# A minibinder against a putative restriction endonuclease domain

The binder covered a patch where a target helix ends in alanines and runs into a leucine-proline loop. Nearby strands and loops add cysteine, methionine and proline side chains, making a largely nonpolar surface with exposed backbone groups and charged residues at its edge. The target was a putative restriction endonuclease domain-containing protein from Acetobacteraceae, and the binder was a helical protein of 67 residues.

Target sequence, possibly one domain of the protein: MSRTTDQRMTAEAFIAWAMEQPDGTHYELADGEVIAVSPERSDHALIKFAIARRLAEAVEAAALPCTVYPDGVVVQVDDHTVYEPDALIRCGEKLPPDAVRIHDPMVIVEVLSPSTRGVDTGNKLADYFRLPSLMHYLIVRPADGRVIHHARDAEGGIGTRIHAGGAITLDPPGITVTLPAPASSGGAA

Starting binder: SEERLNTLVQTAAIIFRDNGQPVDEAKHREVFAAMSDEQAKARLQFFRSVLPNSDSAEIKRLLGKLR

The predicted pose of the binder on its target:
Amino acid sequence: MSRTTDQRMTAEAFIAWAMEQPDGTHYELADGEVIAVSPERSDHALIKFAIARRLAEAVEAAALPCTVYPDGVVVQVDDHTVYEPDALIRCGEKLPPDAVRIHDPMVIVEVLSPSTRGVDTGNKLADYFRLPSLMHYLIVRPADGRVIHHARDAEGGIGTRIHAGGAITLDPPGITVTLPAPASSGGAA
Amino acid sequence: SEERLNTLVQTAAIIFRDNGQPVDEAKHREVFAAMSDEQAKARLQFFRSVLPNSDSAEIKRLLGKLR
């Protein structure tokens, strides 16, 4: 008689394991599978910073009780899935300063890199929207400056719009933001 | 309306205070006064959606006065 146990790595075990890894290494956990995150190019780092800054400015200008986090903070989707988005917005009561994970983002932003083009975005879409708090998931394409905007609709489904530039409205929480335009050489990657 | 604008300002002040954030009622009033009717209604709905983390009976009463 065989015995069946869930042997997938848990989010708790993953975080403990990740803390033992060398400084500067980044990992994600996808349904119990550890995935190494590739080193970041300087242009991606600048784009991520610009996005976080513009989101923070928009939140401040709108007088919203929200916090914008840049990269480096993880989102736990479930007991076996932990991602590190490039930026996020969380609203409501502040997290304790020693919190190591977020469970309730309202907005998530991911910036595509050569190593993440195409293959993993479908899994992340399905995973992120299992979080009841999530209203908007933005996938920024540096190569052509397009933004794929997935939003929770009134029926509880997910609607998708592709922005070719210009202002993007995120409601809730009620901000409008223009994301960085592509660099002229950004498409070569 | 003036009543809705005052409710928005009072509600935001309570939420920001409870979050430990600086309360700037003059700035908040300026932001909310510039909103369209649609934007103001959406902001009230948003404040209602964050209420479960706020235990203020005062907030619930303020929001209950509006439609």

All structures and effects on binding described here were computed predictions, and none was measured. In each round a script mutated the baseline, meaning the best design up to that point.

## Helix 3 and the binder's loops

Round 1 tested R43K together with F46Y, written R43->K/F46->Y. Binder R43 had hydrogen-bonded to the backbone of target A62 and A63 and rested on L64, while binder F46 lay against target L64, P65, C66, C91, M106 and P173. The pair hurt predicted binding badly, and the variant could not be placed reliably on the target. Both mutations were conservative, but their effects could not be separated.

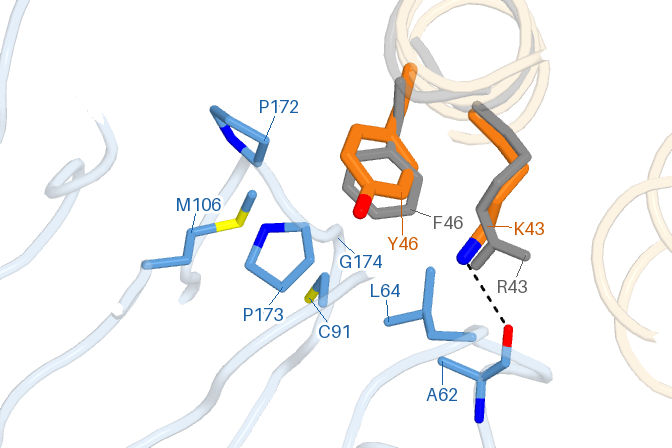
R43->K/F46->Y near target A62, L64, C91, M106 and P173, with old side chains gray, new ones orange and target residues blue. In every panel, a dashed line is a polar contact in that particular model; the discussion ignores those that don't recur across predictions.

Round 2 made N53->K in a binder loop, where the asparagine had only grazed target E93. With this mutation, the target was predicted to find the binder a tighter partner, and the variant became the baseline. K53 formed a salt bridge with target E93, a plausible source of the gain. Elsewhere, binder R43 reached the backbone of target G174 and binder F46 reached target P172, while helix 1 gave up some packing.

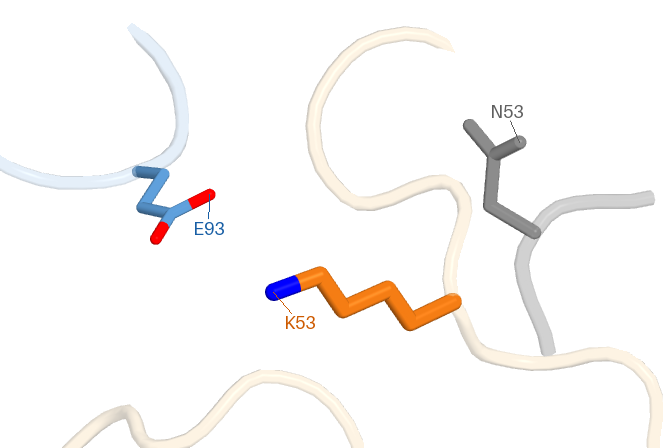
N53->K beside target E93, with the old binder superimposed on the new pose.

Round 3 combined Q21->R/R43->M. Binder loop residue Q21 had brushed target P65, G92, E93 and K94, and binder R43 had contacted target L64 and the G174 backbone. The modelled interaction suffered greatly, leaving no dependable bound structure. Methionine cannot supply arginine's hydrogen bonds, and an arginine near target K94 might be repelled, so either could have contributed.

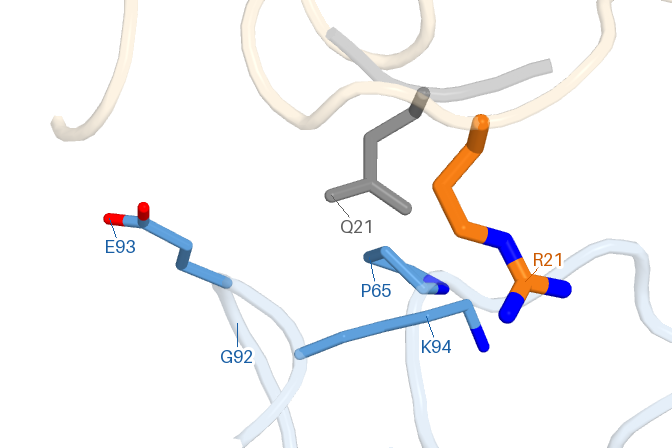
Q21->R overlaid on the baseline pose, near target P65, G92, E93 and K94.

Round 4 introduced F16->R/F46->K. F16, on binder helix 1, had rested on target P65, and F46, on helix 3, had covered target L64, C91, M106, P172 and P173. Predicted engagement was severely impaired, and no convincing binding mode emerged. Placing charges against nonpolar surface was probably costly, though neither mutation was tested alone.

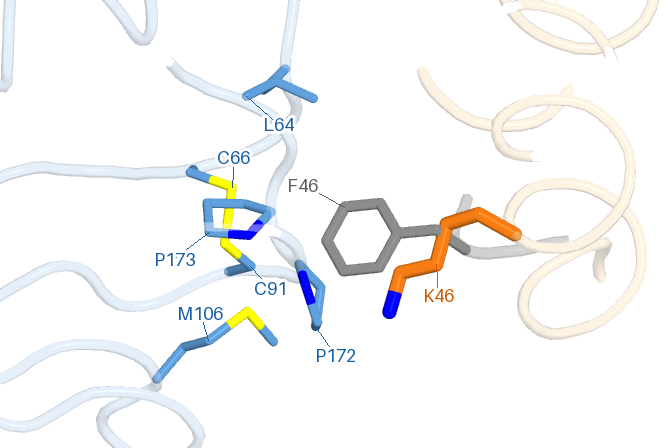
F46->K overlaid on the baseline pose, among target L64, C91, M106, P172 and P173.

Round 5 evaluated F46->I, changing only the ring that covered the target patch around L64, C91 and M106. It hurt predicted binding badly. Isoleucine kept contact only with target P172, and the binder's K53 salt bridge disappeared. Hydrophobicity alone was apparently insufficient, perhaps because a short, branched side chain cannot span the patch as a flat ring does.

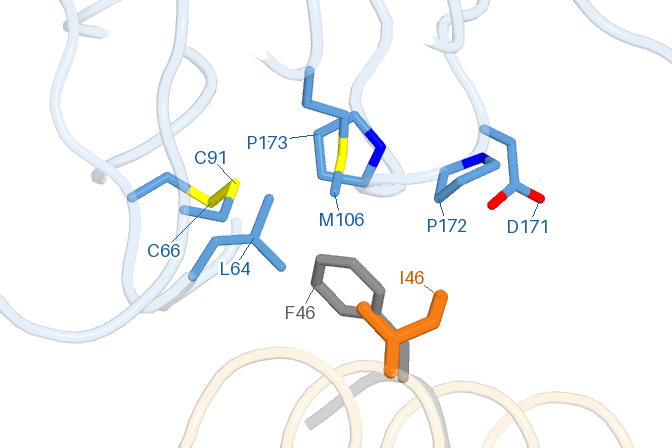
F46->I among target L64, C91, M106, P172 and P173.

Round 6 made V50->H/L51->N at the end of binder helix 3. The valine had touched target C91 and G92, and the leucine target P65 and G92. The variant was modelled as a much looser partner. H50 met target C91 and M106, N51 scarcely reached target P65, and binder K53 lost its salt bridge. More polar side chains may have suited this surface poorly, but the share of each was unknown.

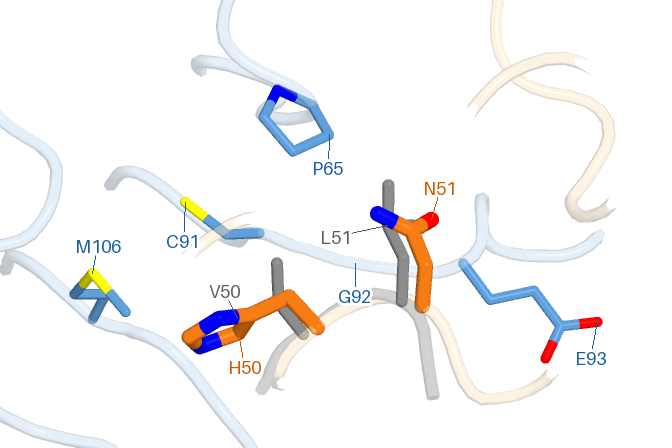
V50->H/L51->N near target P65, C91, G92, E93 and M106.

Round 7 tried F46->V, again replacing the ring that stretched from target L64 to P173. The predicted interaction suffered. Valine only skimmed target P172 and P173, and binder P52 came against target E93 as the salt bridge was lost. Insufficient reach was again the likely cause, although the contacts did not explain why valine cost less than isoleucine.

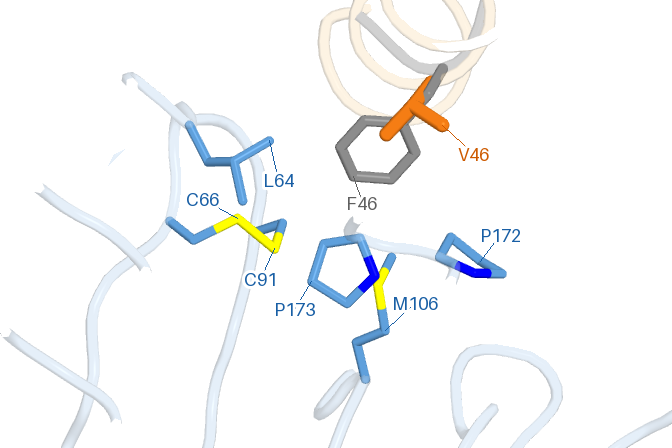
F46->V among target L64, C91, M106, P172 and P173.

Round 8 made R43->Q alone, replacing the arginine that lay on target L64 and bonded to the G174 backbone. Computed engagement was severely impaired, with no trustworthy placement of the binder. Glutamine can donate hydrogen bonds too, so arginine's length or its charged guanidinium group probably mattered.

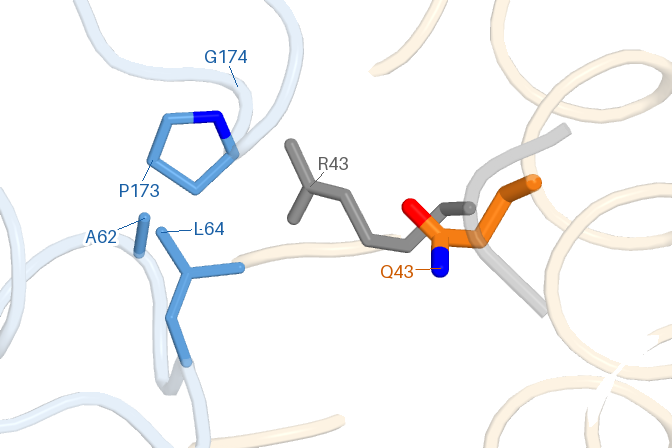
R43->Q overlaid on the baseline pose, near target A62, L64, P173 and G174.

## The target's helix end and P65

Round 9 evaluated F16->Y, adding a hydroxyl to the binder ring that sat on target P65. It hurt predicted binding. Tyrosine kept that contact and hydrogen-bonded to the backbone of target A63, while binder K27 lost its packing there. The new bond may not have repaid the cost of taking the hydroxyl out of water.

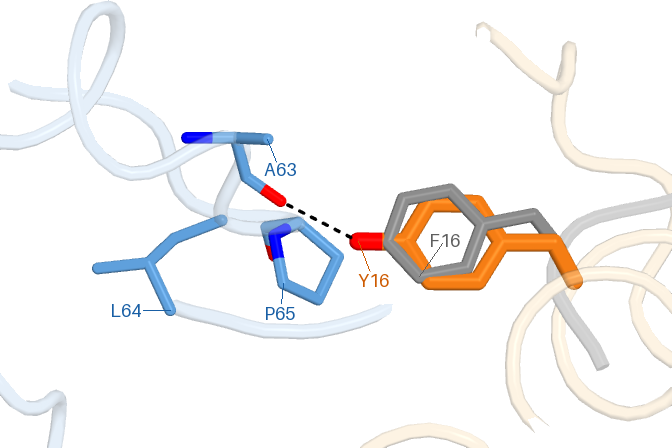
F16->Y beside target A63, L64 and P65.

Round 10 put V31->L into binder helix 2, where valine had touched target A62. The target was expected to find this an essentially unchanged partner, and the mutation was not kept. Leucine touched the same alanine, suggesting that the site had room for a larger aliphatic group but offered it nothing more.

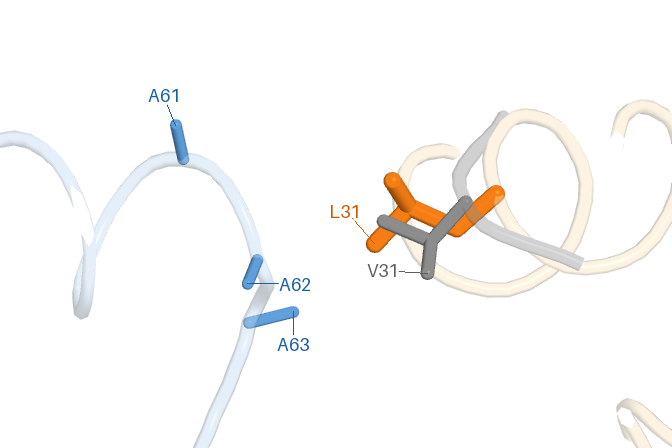
V31->L beside target A61, A62 and A63.

Round 11 made F16->T, exchanging the ring on target P65 for a small polar side chain. The modelled interaction suffered greatly. Threonine still reached target P65, and binder I15, V31 and F32 gained packing, but R43 lost its bond to target G174 and L51 left target P65. The ring may therefore have helped to position the rest of the interface.

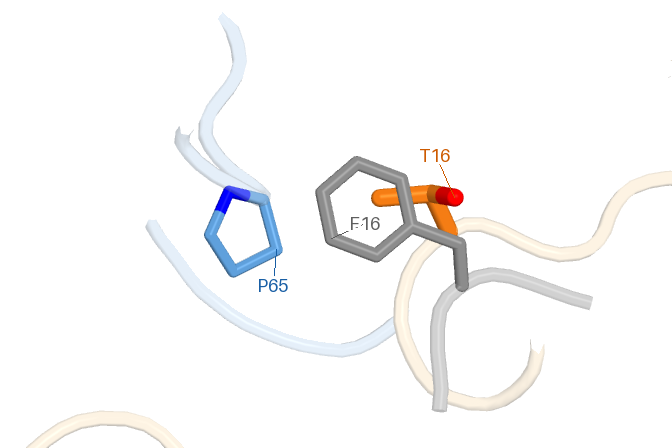
F16->T beside target P65, with the old binder superimposed on the new pose.

## The target's C91 to K94 segment and neighboring surface

Round 12 tried V50->Y, where the binder's valine had lain against target C91 and G92. Predicted engagement was impaired. Tyrosine contacted target C91, M106 and S133, but binder F46 lost target C91 and P173, and binder L51 lost target P65. The larger side chain seemed to compete with its neighbors for the same surface.

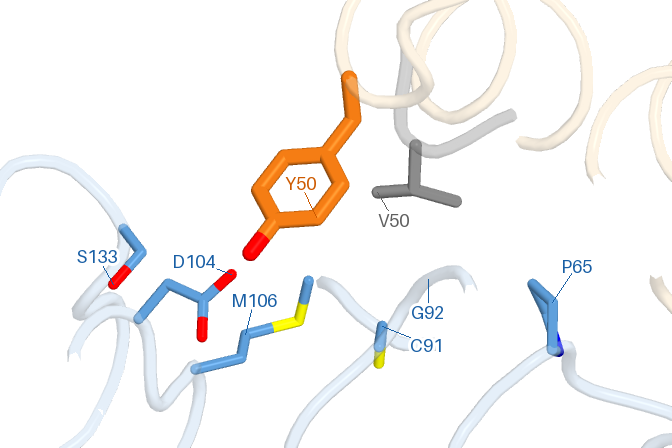
V50->Y near target P65, C91, G92, M106 and S133.

Round 13 evaluated Q21->D at the binder glutamine that lightly touched target P65 and G92 to K94. It neither helped nor hurt predicted binding appreciably and was not carried forward. Aspartate made a salt bridge with target K94 and helix 1 regained packing, but binder R43 and F46 lost their contacts with target G174 and P172, respectively. The gains and losses may have cancelled.

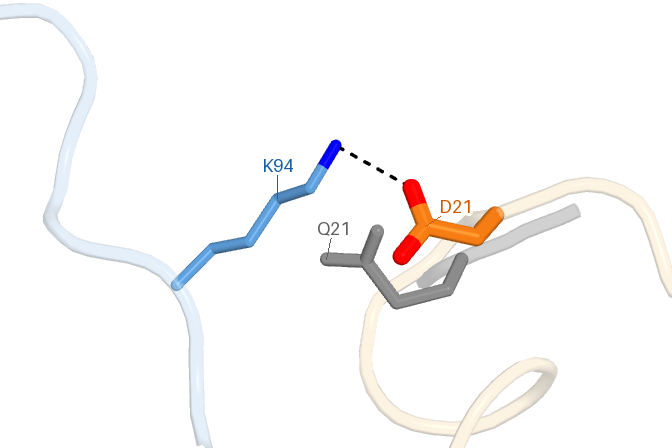
Q21->D beside target K94, with the old binder superimposed on the new pose.

Round 14 paired F16->L/R43->M, replacing the ring on target P65 and the arginine at target L64 and G174. The result was a far looser predicted partner whose position on the target was uncertain. This fitted the sensitivity of binder R43 in round 8, but left open whether leucine alone would serve at position 16.

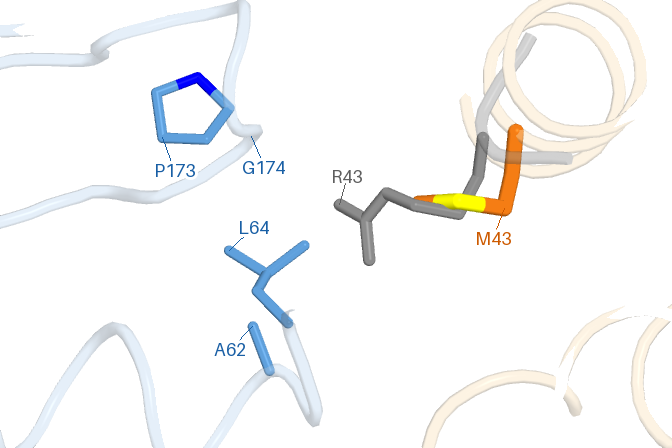
R43->M overlaid on the baseline pose, near target A62, L64, P173 and G174.

Round 15 combined H28->E/F46->I. H28, on binder helix 2, had made marginal contact with target A63, and F46 had covered the target patch around C91 and M106. The computed interaction suffered heavily, and no reliable complex emerged. F46->I had been very damaging alone, so little could be inferred about the glutamate.

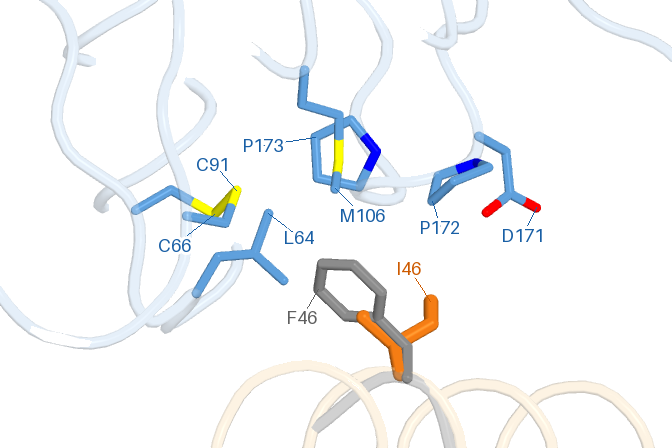
F46->I overlaid on the baseline pose, among target L64, C91, M106, P172 and P173.

Round 16 introduced Q21->Y/H28->F. Both binder residues had made only glancing contacts, the glutamine with target P65 and G92 to K94, and the histidine with target A63. Predicted engagement was enhanced, and this variant became the baseline. Y21 hydrogen-bonded to the backbone of target P65 and G92 and lay against P65 and K94, while binder F28 settled on target A63. Binder F16 regained target A63 and L64, although the K53 salt bridge was lost. The rings probably filled loosely occupied space, but neither could be credited alone.

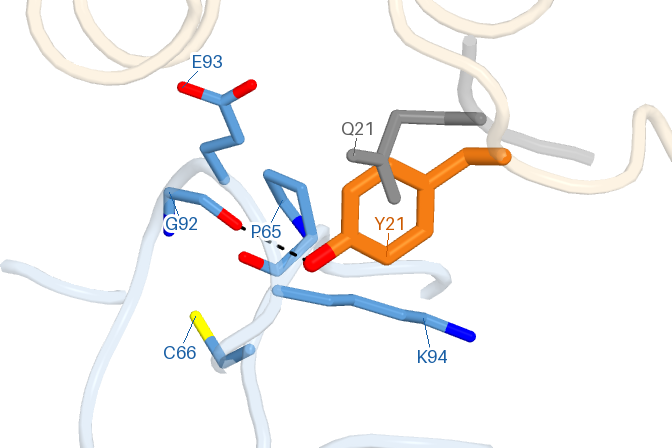
Q21->Y among target P65, C66, G92, E93 and K94.

Round 17 made Y21->W/K27->Y. The binder's tyrosine had bridged the backbone of target P65 and G92, and its lysine had just reached target E60, A61 and A63. The pair hurt predicted binding. W21 lay against target P65, C66 and K94 and kept the bond to G92, but not that to P65. Binder Y27 bonded to the backbone of target E60 and A61 and touched A61 and A63. Losing the bridge may have outweighed these additions, though the mutations were not separated.

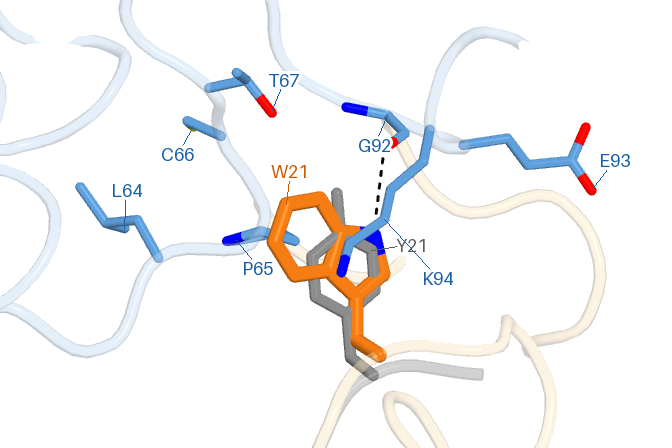
Y21->W among target P65, C66, G92 and K94.

## The whole interface

The best design came from round 16. It carried N53->K/Q21->Y/H28->F and was predicted to bind far better than the starting binder, with a confidently modelled interface.

Final binder: SEERLNTLVQTAAIIFRDNGYPVDEAKFREVFAAMSDEQAKARLQFFRSVLPKSDSAEIKRLLGKLR

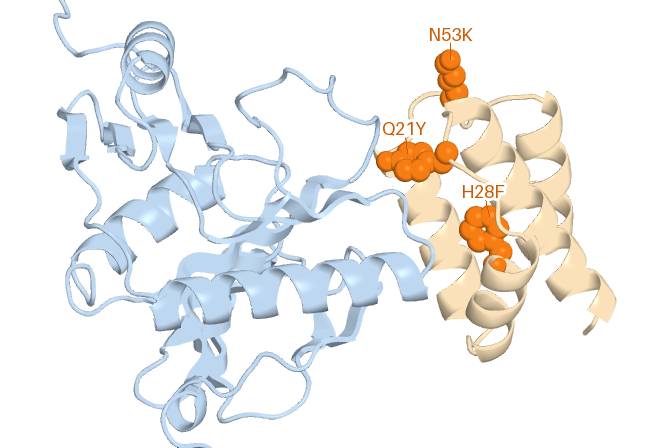
The final complex, with the target pale blue, the binder pale orange and the side chains changed from the start as orange spheres.

The predictions favored a binder that covered the target's nonpolar surface and hydrogen-bonded to its exposed backbone. The clearest preferences were for phenylalanine at binder position 46, spanning target L64, C91, M106, P172 and P173; arginine at 43, reaching the backbone of target A62 and G174; and phenylalanine at 16, over target A63 to P65. Binder F47, V50 and L51 added nonpolar packing, and position 31 accepted valine or leucine.

Around this core, the predictions favored binder Y21 and F28 as a pair, along with lysine at 53, although its salt bridge to target E93 was absent from the final model. They disfavored shortening R43, making F16 or F46 smaller or more polar, and crowding F46 with a large ring at position 50. A new hydrogen bond or salt bridge did not by itself improve predicted binding when existing contacts were given up for it.